Interviewer: A lone cysteine, just past the end of a helix, marks this site on nitrate reductase from Methylobacterium.

The target is: MFHSLKALRARANAQAASRKDLTERTRRILALAEEDALSVNEIACADPGCPDVETVILLMLAGRPTRAVKIAKPMETVTEADILEAACGTEPR

The starting nanobody, numbered sequentially along its chain, is: QLQLVESGGGLVQAGGSMRLSCAASRNIIRYYVGWHRQAPGKQRELVAKIMGDVSVYADSVKGRFTISRDNTKNTVYLQMNSLKVEDTAVYYCAAATFYSYDPYWGQGTQVTVSS

In silico complex, binder last:
């Protein structure tokens, strides 16, 4: 299986743009402070009913344990509503 | 301590409209706020929630209900249009920060939709 260097570069650029866009939107939606950090990755999902990949947002909040927010979608398809639903609980504990 | 006070509930005819208010005792810009409801004999369910300018709705109320916030008044609203008898419930607002899972709850306000 052979891919052109142009095609590989275009895919890498699209992935980086999606990561950057999602990072910026997540910071805005969750009102993260400047000292808070996050990383956005796609990982393989093996769970029943899960798609081939899922998006994991690691939230490294100052003074708090790292929190993982999982969204069962590829990064480029994640919406702001998905972030709100996954990161902000709807049920009392 | 954040205190939440709901108002605006009451009796309304089916097809009518009503607006609920949830007044917060302090700035809520870093809070996500949700409206929940509980009908007799049913579990409490999410109706709508808002964080910043992003909102989500239960399928049963999409297109009829609108959640909004006014940060200058520390108030969140639920505009309910085209009300149905099945919307009858006690409506609660709840607020939490992203950093805590332990929400503050209001006392609830009764909404009764008559046919």
């Amino acid at each position: 299986m052979f891919h052109s260097l142009k095609a590989l570069r275009a895919r890498a650029n699209a992935q980086a743009a999606s990561r950057k866009d999602l990072t910026e939107r997540t910071r805005r939606i969750l009102a993260l402070a400047e000292e808070d950090a996050l990383s956005v990755n796609e990982i393989a999902c093996a769970d029943p009913g899960c798609p081939d990949v899922e998006t994991v947002i690691l939230l490294m909040l100052a003074g708090r344990p790292t929190r993982a927010v999982k969204i069962a979608k590829p990064m480029e398809t994640v919406t702001e509503a998905d972030i709100l639903e996954a990161a902000c609980g709807t049920e009392p504990r | 301590q954040l205190q939440l006070v709901e108002s605006g509930g009451g009796l309304v005819q089916a097809g009518g409209s009503m607006r609920l208010s949830c007044a917060a005792s302090r700035n809520i810009i870093r809070y996500y706020v949700g409206w929940h409801r509980q009908a007799p004999g049913k579990q409490r369910e999410l109706v709508a929630k808002i964080m910043g300018d992003v909102s989500v709705y239960a399928d049963s109320v999409k297109g009829r209900f609108t959640i909004s916030r006014d940060n200058t008044k520390n108030t969140v609203y639920l505009q309910m249009n085209s009300l149905k008898v099945e919307d009858t419930a006690v409506y609660y607002c709840a607020a939490a920060t992203f950093y805590s899972y332990d929400p503050y709850w209001g006392q609830g306000t009764q909404v009764t939709v008559s046919s």

How do they meet?

Designer: The binder's Tyr32 and Lys49 meet that cysteine, target Cys88, while CDR2 and CDR3 cover nearby nonpolar side chains. All structures and binding effects here are computed, and none is measured.

Interviewer: Binder Tyr99 in CDR3 touches target Leu61 and Arg64. Is p.Tyr99Val deleterious to binding?

Designer: No, it is predicted to be neutral, so tyrosine stays. Valine keeps only the Arg64 contact, suggesting the ring adds little here.

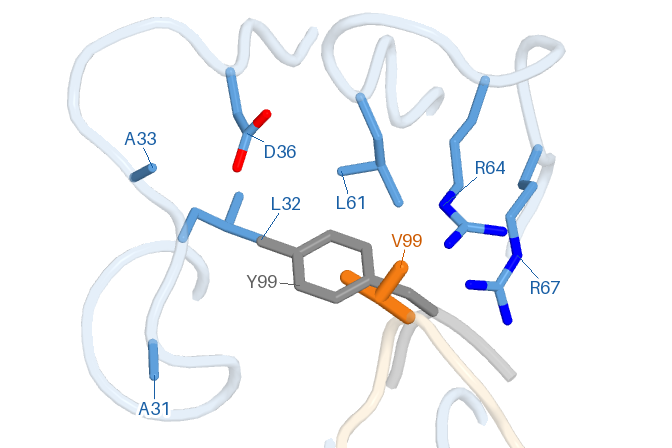
The swap p.Tyr99Val, old side chain gray and new orange, with target Leu61 and Arg64 in blue. In every panel, a dashed line is a polar contact in that particular model; the text goes by what most predictions agree on, which may be fewer bonds.

Interviewer: Binder Tyr101 has no steady partner, and Pro103 rests on target Pro92. Do p.Tyr101Asp and p.Pro103Val together disrupt association?

Designer: No, predicted association is promoted, and both carry forward. Asp101 forms a salt bridge with target Arg64, while Val103 grazes Glu91. The charge pairing plausibly helps, though neither swap is isolated.

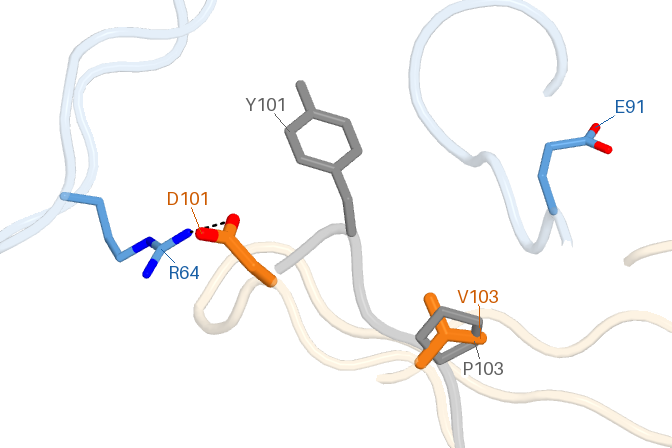
The swaps p.Tyr101Asp and p.Pro103Val near target Arg64 and Glu91, with the old binder overlaid on the new pose.

Interviewer: Binder Lys49 touches target Leu84 and hydrogen-bonds to Cys88's backbone; binder Phe98 contacts Leu30, Leu61, Ala87 and Cys88. Are p.Lys49Leu and p.Phe98Trp expected to increase affinity?

Designer: No; a decrease is expected. Leu49 loses the hydrogen bond, and Trp98 reaches more target leucines but leaves Ala87 and Cys88. Either loss could be responsible.

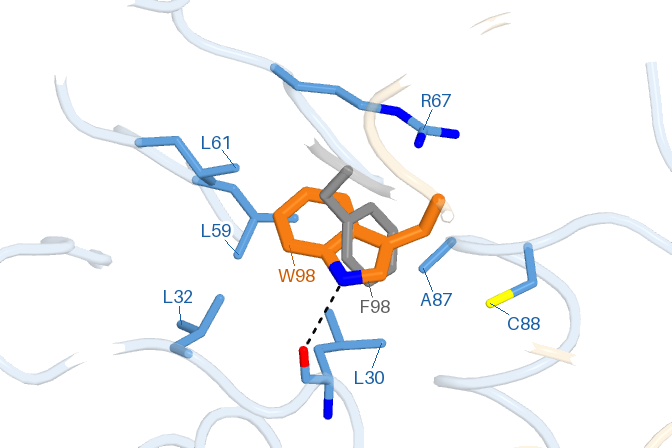
The swap p.Phe98Trp among target Leu30, Leu32, Leu59 and Leu61.

Interviewer: In CDR2, Val54 sits against target Ile29, Glu80 and Leu84, and Ser55 brushes Leu84. Does the mutant with p.Val54Trp and p.Ser55Asp gain or lose affinity?

Designer: It loses much of its predicted affinity and cannot be reliably placed. Tryptophan may crowd the target's helices, or aspartate may repel their glutamates.

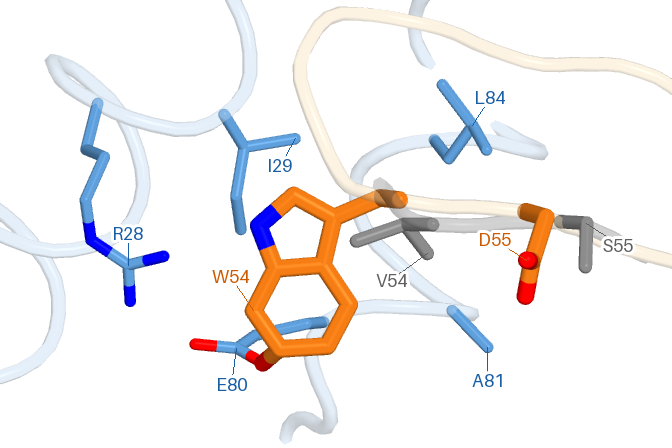
The swaps p.Val54Trp and p.Ser55Asp with target Ile29, Glu80 and Leu84.

Interviewer: Binder Tyr99 now touches target Leu61 and hydrogen-bonds to Asp36 and Ala33's backbone. Is p.Tyr99Trp worth pursuing?

Designer: Not for binding, which is modelled as about the same. Tryptophan lies against target Leu61 and Arg64 without those bonds; a new salt bridge from binder Arg30 to Asp36 may compensate.

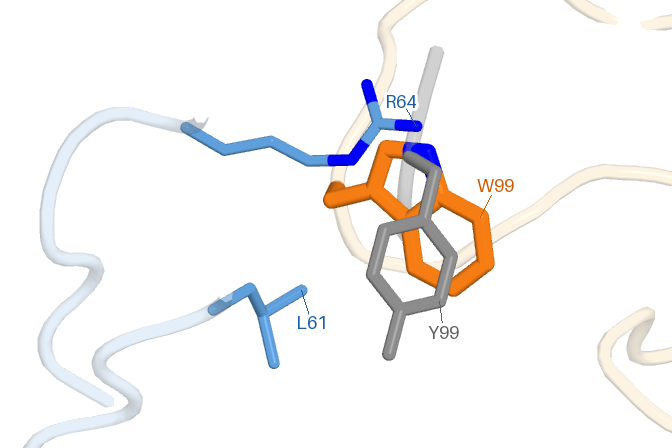
The swap p.Tyr99Trp near target Leu61 and Arg64, with the old binder overlaid on the new pose.

Interviewer: Binder Arg30 touches target Ala33, and binder Asp53 pairs with Arg28 near Glu80. Is p.Arg30Ser with p.Asp53Gly a downgrade from the best design so far?

Designer: No, essentially a lateral move in the predictions, and neither is kept. Both positions lose steady contact. Relieving repulsion from target Glu80 might offset the lost salt bridge.

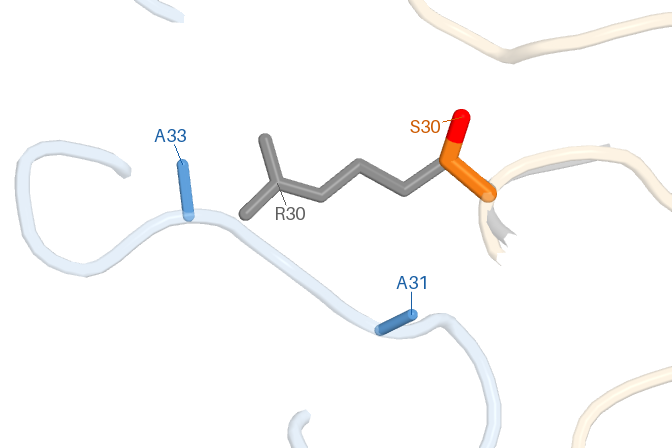
The swap p.Arg30Ser beside target Ala31 and Ala33.

Interviewer: Binder Phe98 still nestles among target Leu30, Leu61, Ala87 and Cys88. Is p.Phe98Arg deleterious?

Designer: Yes, it is predicted to be. Arginine contacts only target Leu59, and its charge probably suits this nonpolar patch poorly.

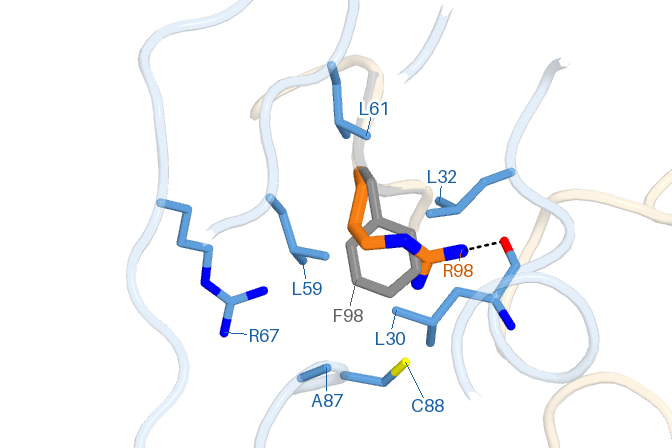
The swap p.Phe98Arg among target Leu30, Leu59 and Leu61.

Interviewer: Tyr32 in CDR1 lies along target Cys88 to Thr90, hydrogen-bonding to Gly89's backbone, and binder Ser100 grazes Arg64. Do p.Tyr32Arg and p.Ser100Ala disrupt association?

Designer: Yes, predicted association is severely disrupted, with no dependable binding geometry. Losing the ring against that loop is a plausible cause, but the alanine may contribute.

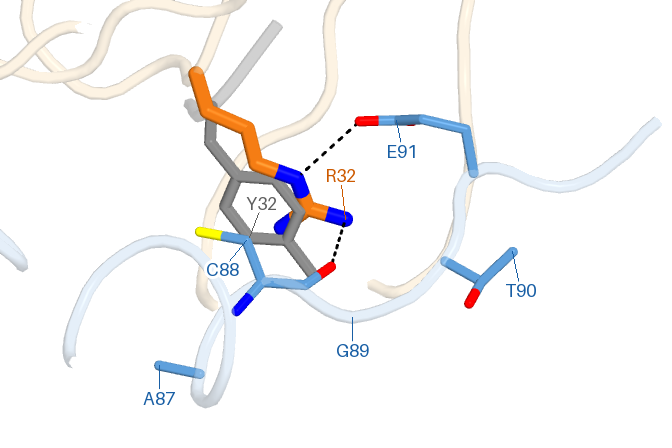
The swap p.Tyr32Arg beside target Cys88, Gly89 and Thr90.

Interviewer: Binder Val56 meets target Ala81, Leu84 and Glu85, while Ser100 skims target Arg64. Should p.Val56Tyr with p.Ser100Trp increase affinity?

Designer: No; a large decrease is expected, and the binder's placement becomes uncertain. Either bulky ring might prevent a close fit.

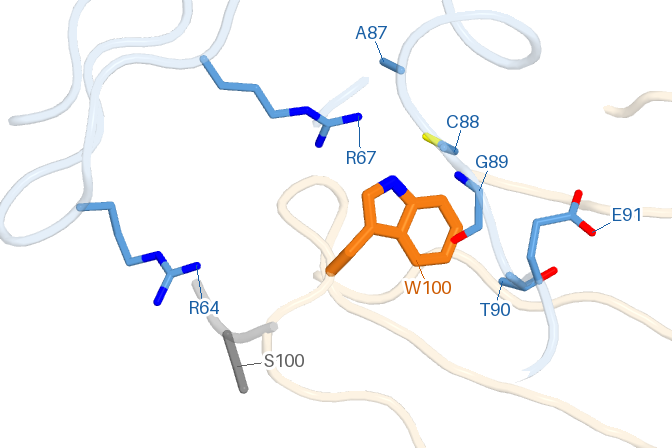
The swap p.Ser100Trp overlaid on the earlier design's pose, near target Arg64, Arg67 and Cys88.

Interviewer: Binder Ile29 lightly touches target Ala31, and binder Gly52 just reaches the target's own Ile29. Does the mutant with p.Ile29Asp and p.Gly52Ser gain or lose affinity?

Designer: It gains predicted affinity and becomes the best design so far. Asp29 remains peripheral, while Ser52 rests on target Ile29 and hydrogen-bonds to the backbone there and at Arg28. Those bonds may explain the gain, though the swaps come together.

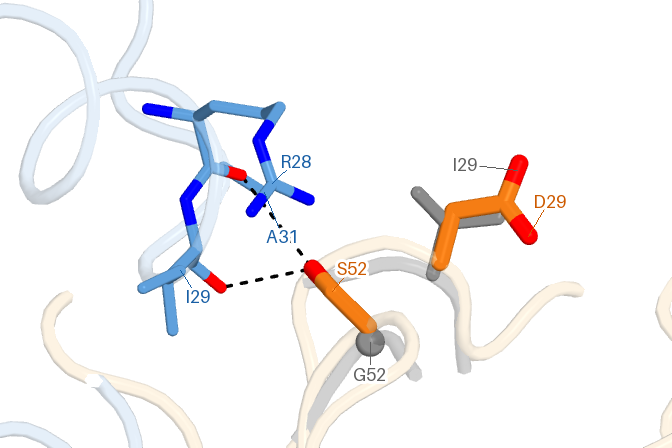
The swaps p.Gly52Ser and p.Ile29Asp with target Arg28, Ile29 and Ala31.

Interviewer: Given binder Phe98's contacts with target Leu30, Leu61, Ala87 and Cys88, is p.Phe98Leu worth pursuing?

Designer: Yes, it is predicted to bind better, and it is kept. Leucine retains only Leu30 and Leu61, so contacts alone don't explain the gain. A smaller nonpolar side chain may fit more comfortably.

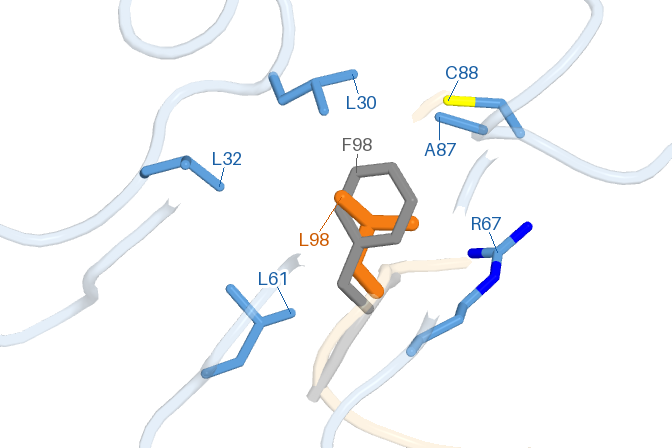
The swap p.Phe98Leu with target Leu30 and Leu61.

Interviewer: Binder Ser100 hardly reaches target Arg64. Should p.Ser100Lys be considered a downgrade?

Designer: No, it is computed as a lateral move, so serine stays. Lysine also only brushes Arg64, perhaps keeping its charge in solvent.

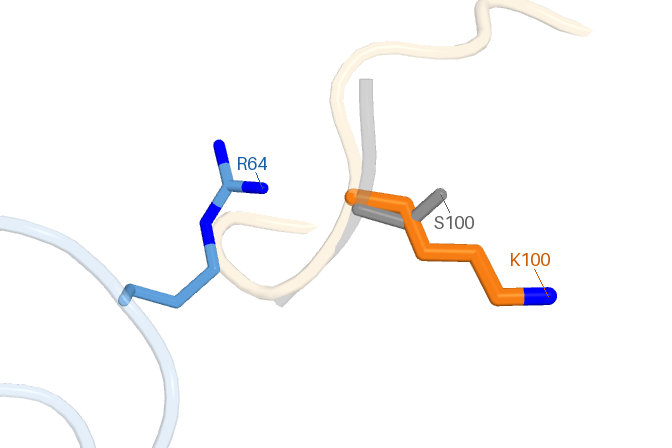
The swap p.Ser100Lys near target Arg64.

Interviewer: Binder Ser55 makes glancing contact with target Leu84. Is p.Ser55Thr deleterious?

Designer: No, the prediction is neutral, and it isn't adopted. Threonine skims target Ala81 and Leu84, probably burying too little surface to matter.

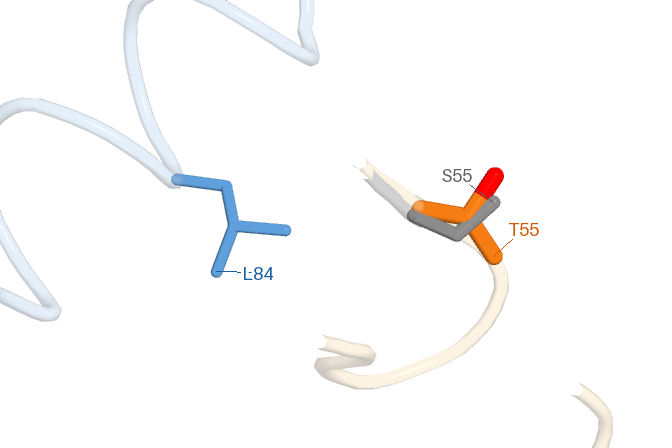
The swap p.Ser55Thr beside target Leu84.

Interviewer: Binder Ser52 bonds to the target backbone at Arg28 and Ile29, and Val103 now rests on target Pro92. Do p.Ser52Thr and p.Val103Thr disrupt association?

Designer: No, modelled association is essentially unaffected, and neither is kept. Thr52 retains the Ile29 bond, which may suffice, while Thr103 has no steady partner.

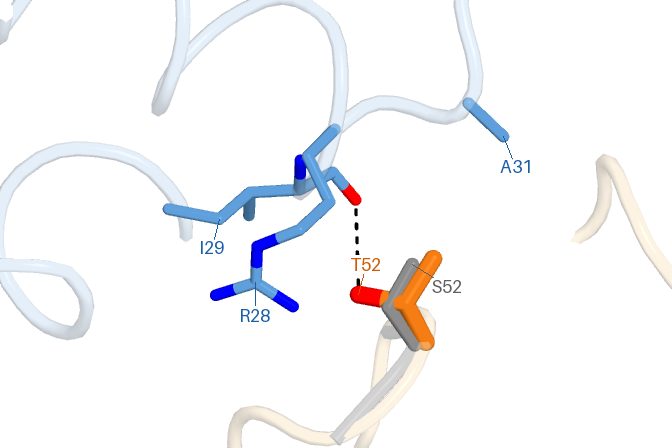
The swap p.Ser52Thr beside target Arg28 and Ile29.

Interviewer: Binder Val54 contacts target Ile29, Glu80 and Leu84, and binder Leu98 contacts Leu30 and Leu61. Are p.Val54Lys and p.Leu98Glu expected to increase affinity?

Designer: No; a steep decrease is expected, with no trustworthy arrangement of the complex. Both put charges against largely nonpolar surfaces, where shedding water is probably costly.

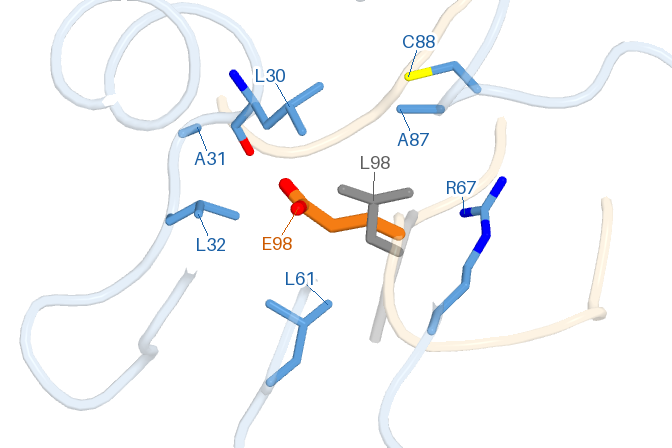
The swap p.Leu98Glu overlaid on the earlier design's pose, near target Leu30 and Leu61.

Interviewer: From those same residues and contacts, does the mutant with p.Val54Ala and p.Leu98Gly gain or lose affinity?

Designer: It loses predicted affinity heavily, and its position is unresolved. Shortening both side chains probably strips away nonpolar packing, though their shares cannot be separated.

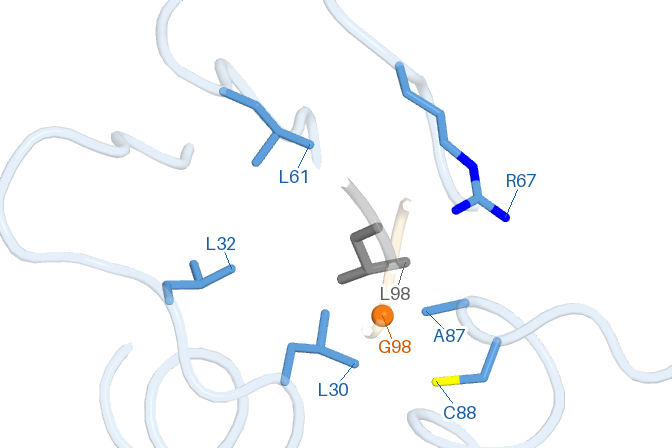
The swap p.Leu98Gly among target Leu30, Leu32 and Leu61.

Interviewer: Binder Arg30 now grazes target Ala31 and Ala33, while Ser52 bonds to target Arg28 and Ile29. Is p.Arg30Lys with p.Ser52Thr worth pursuing?

Designer: Not for binding; the prediction is about unchanged. Lys30 gains a hydrogen bond to target Ala31's backbone, while Thr52 keeps the one to Ile29 and loses Arg28, possibly an even trade.

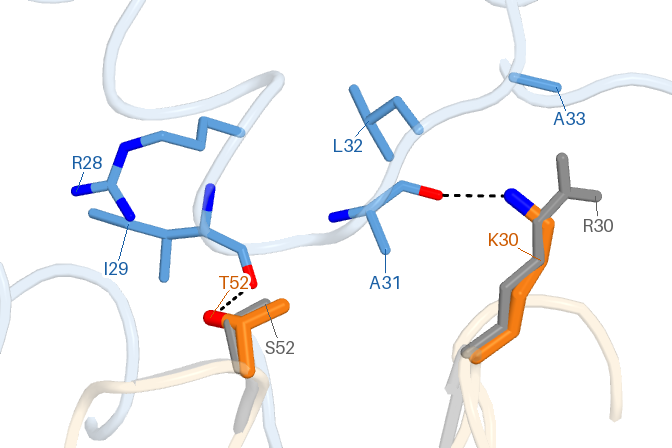
The swaps p.Ser52Thr and p.Arg30Lys with target Arg28, Ile29 and Ala31.

Interviewer: Which design ranks best overall?

Designer: The one carrying p.Ile29Asp, p.Gly52Ser, p.Phe98Leu, p.Tyr101Asp and p.Pro103Val. It is predicted to bind far better than the start, with a confidently modelled interface.

Its sequence is: QLQLVESGGGLVQAGGSMRLSCAASRNIDRYYVGWHRQAPGKQRELVAKIMSDVSVYADSVKGRFTISRDNTKNTVYLQMNSLKVEDTAVYYCAAATLYSDDVYWGQGTQVTVSS

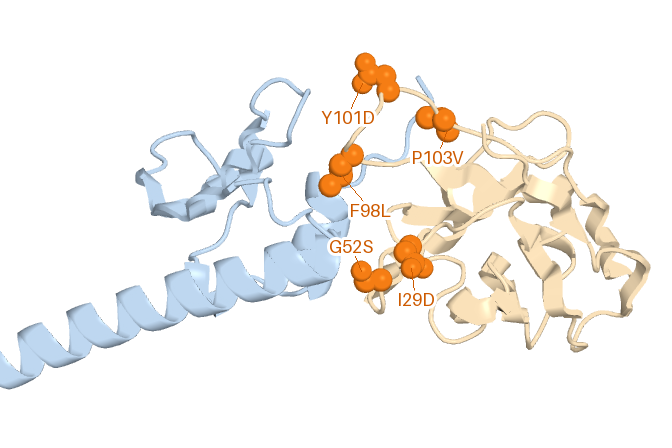
The whole final complex, target pale blue and binder pale orange, with side chains that differ from the start as orange spheres.

Interviewer: What does this target want from a binder?

Designer: The predictions favor compact nonpolar side chains: leucine at binder position 98 against target Leu30 and Leu61 and, judging from paired swaps, valines at 54 and 56 against the helix bearing Leu84. Paired swaps also point to a small hydroxyl side chain at 52 for the target backbone, aspartate at 101 facing target Arg64, and keeping binder Tyr32 and Lys49 at the cysteine loop.

Binder positions 30 and 99 tolerate the alternatives tried, as 55 does threonine and 100 lysine. The predictions argue against arginine at 98 and, less directly, against charging or shrinking 54 and 98 together or putting large rings at 54 or 56.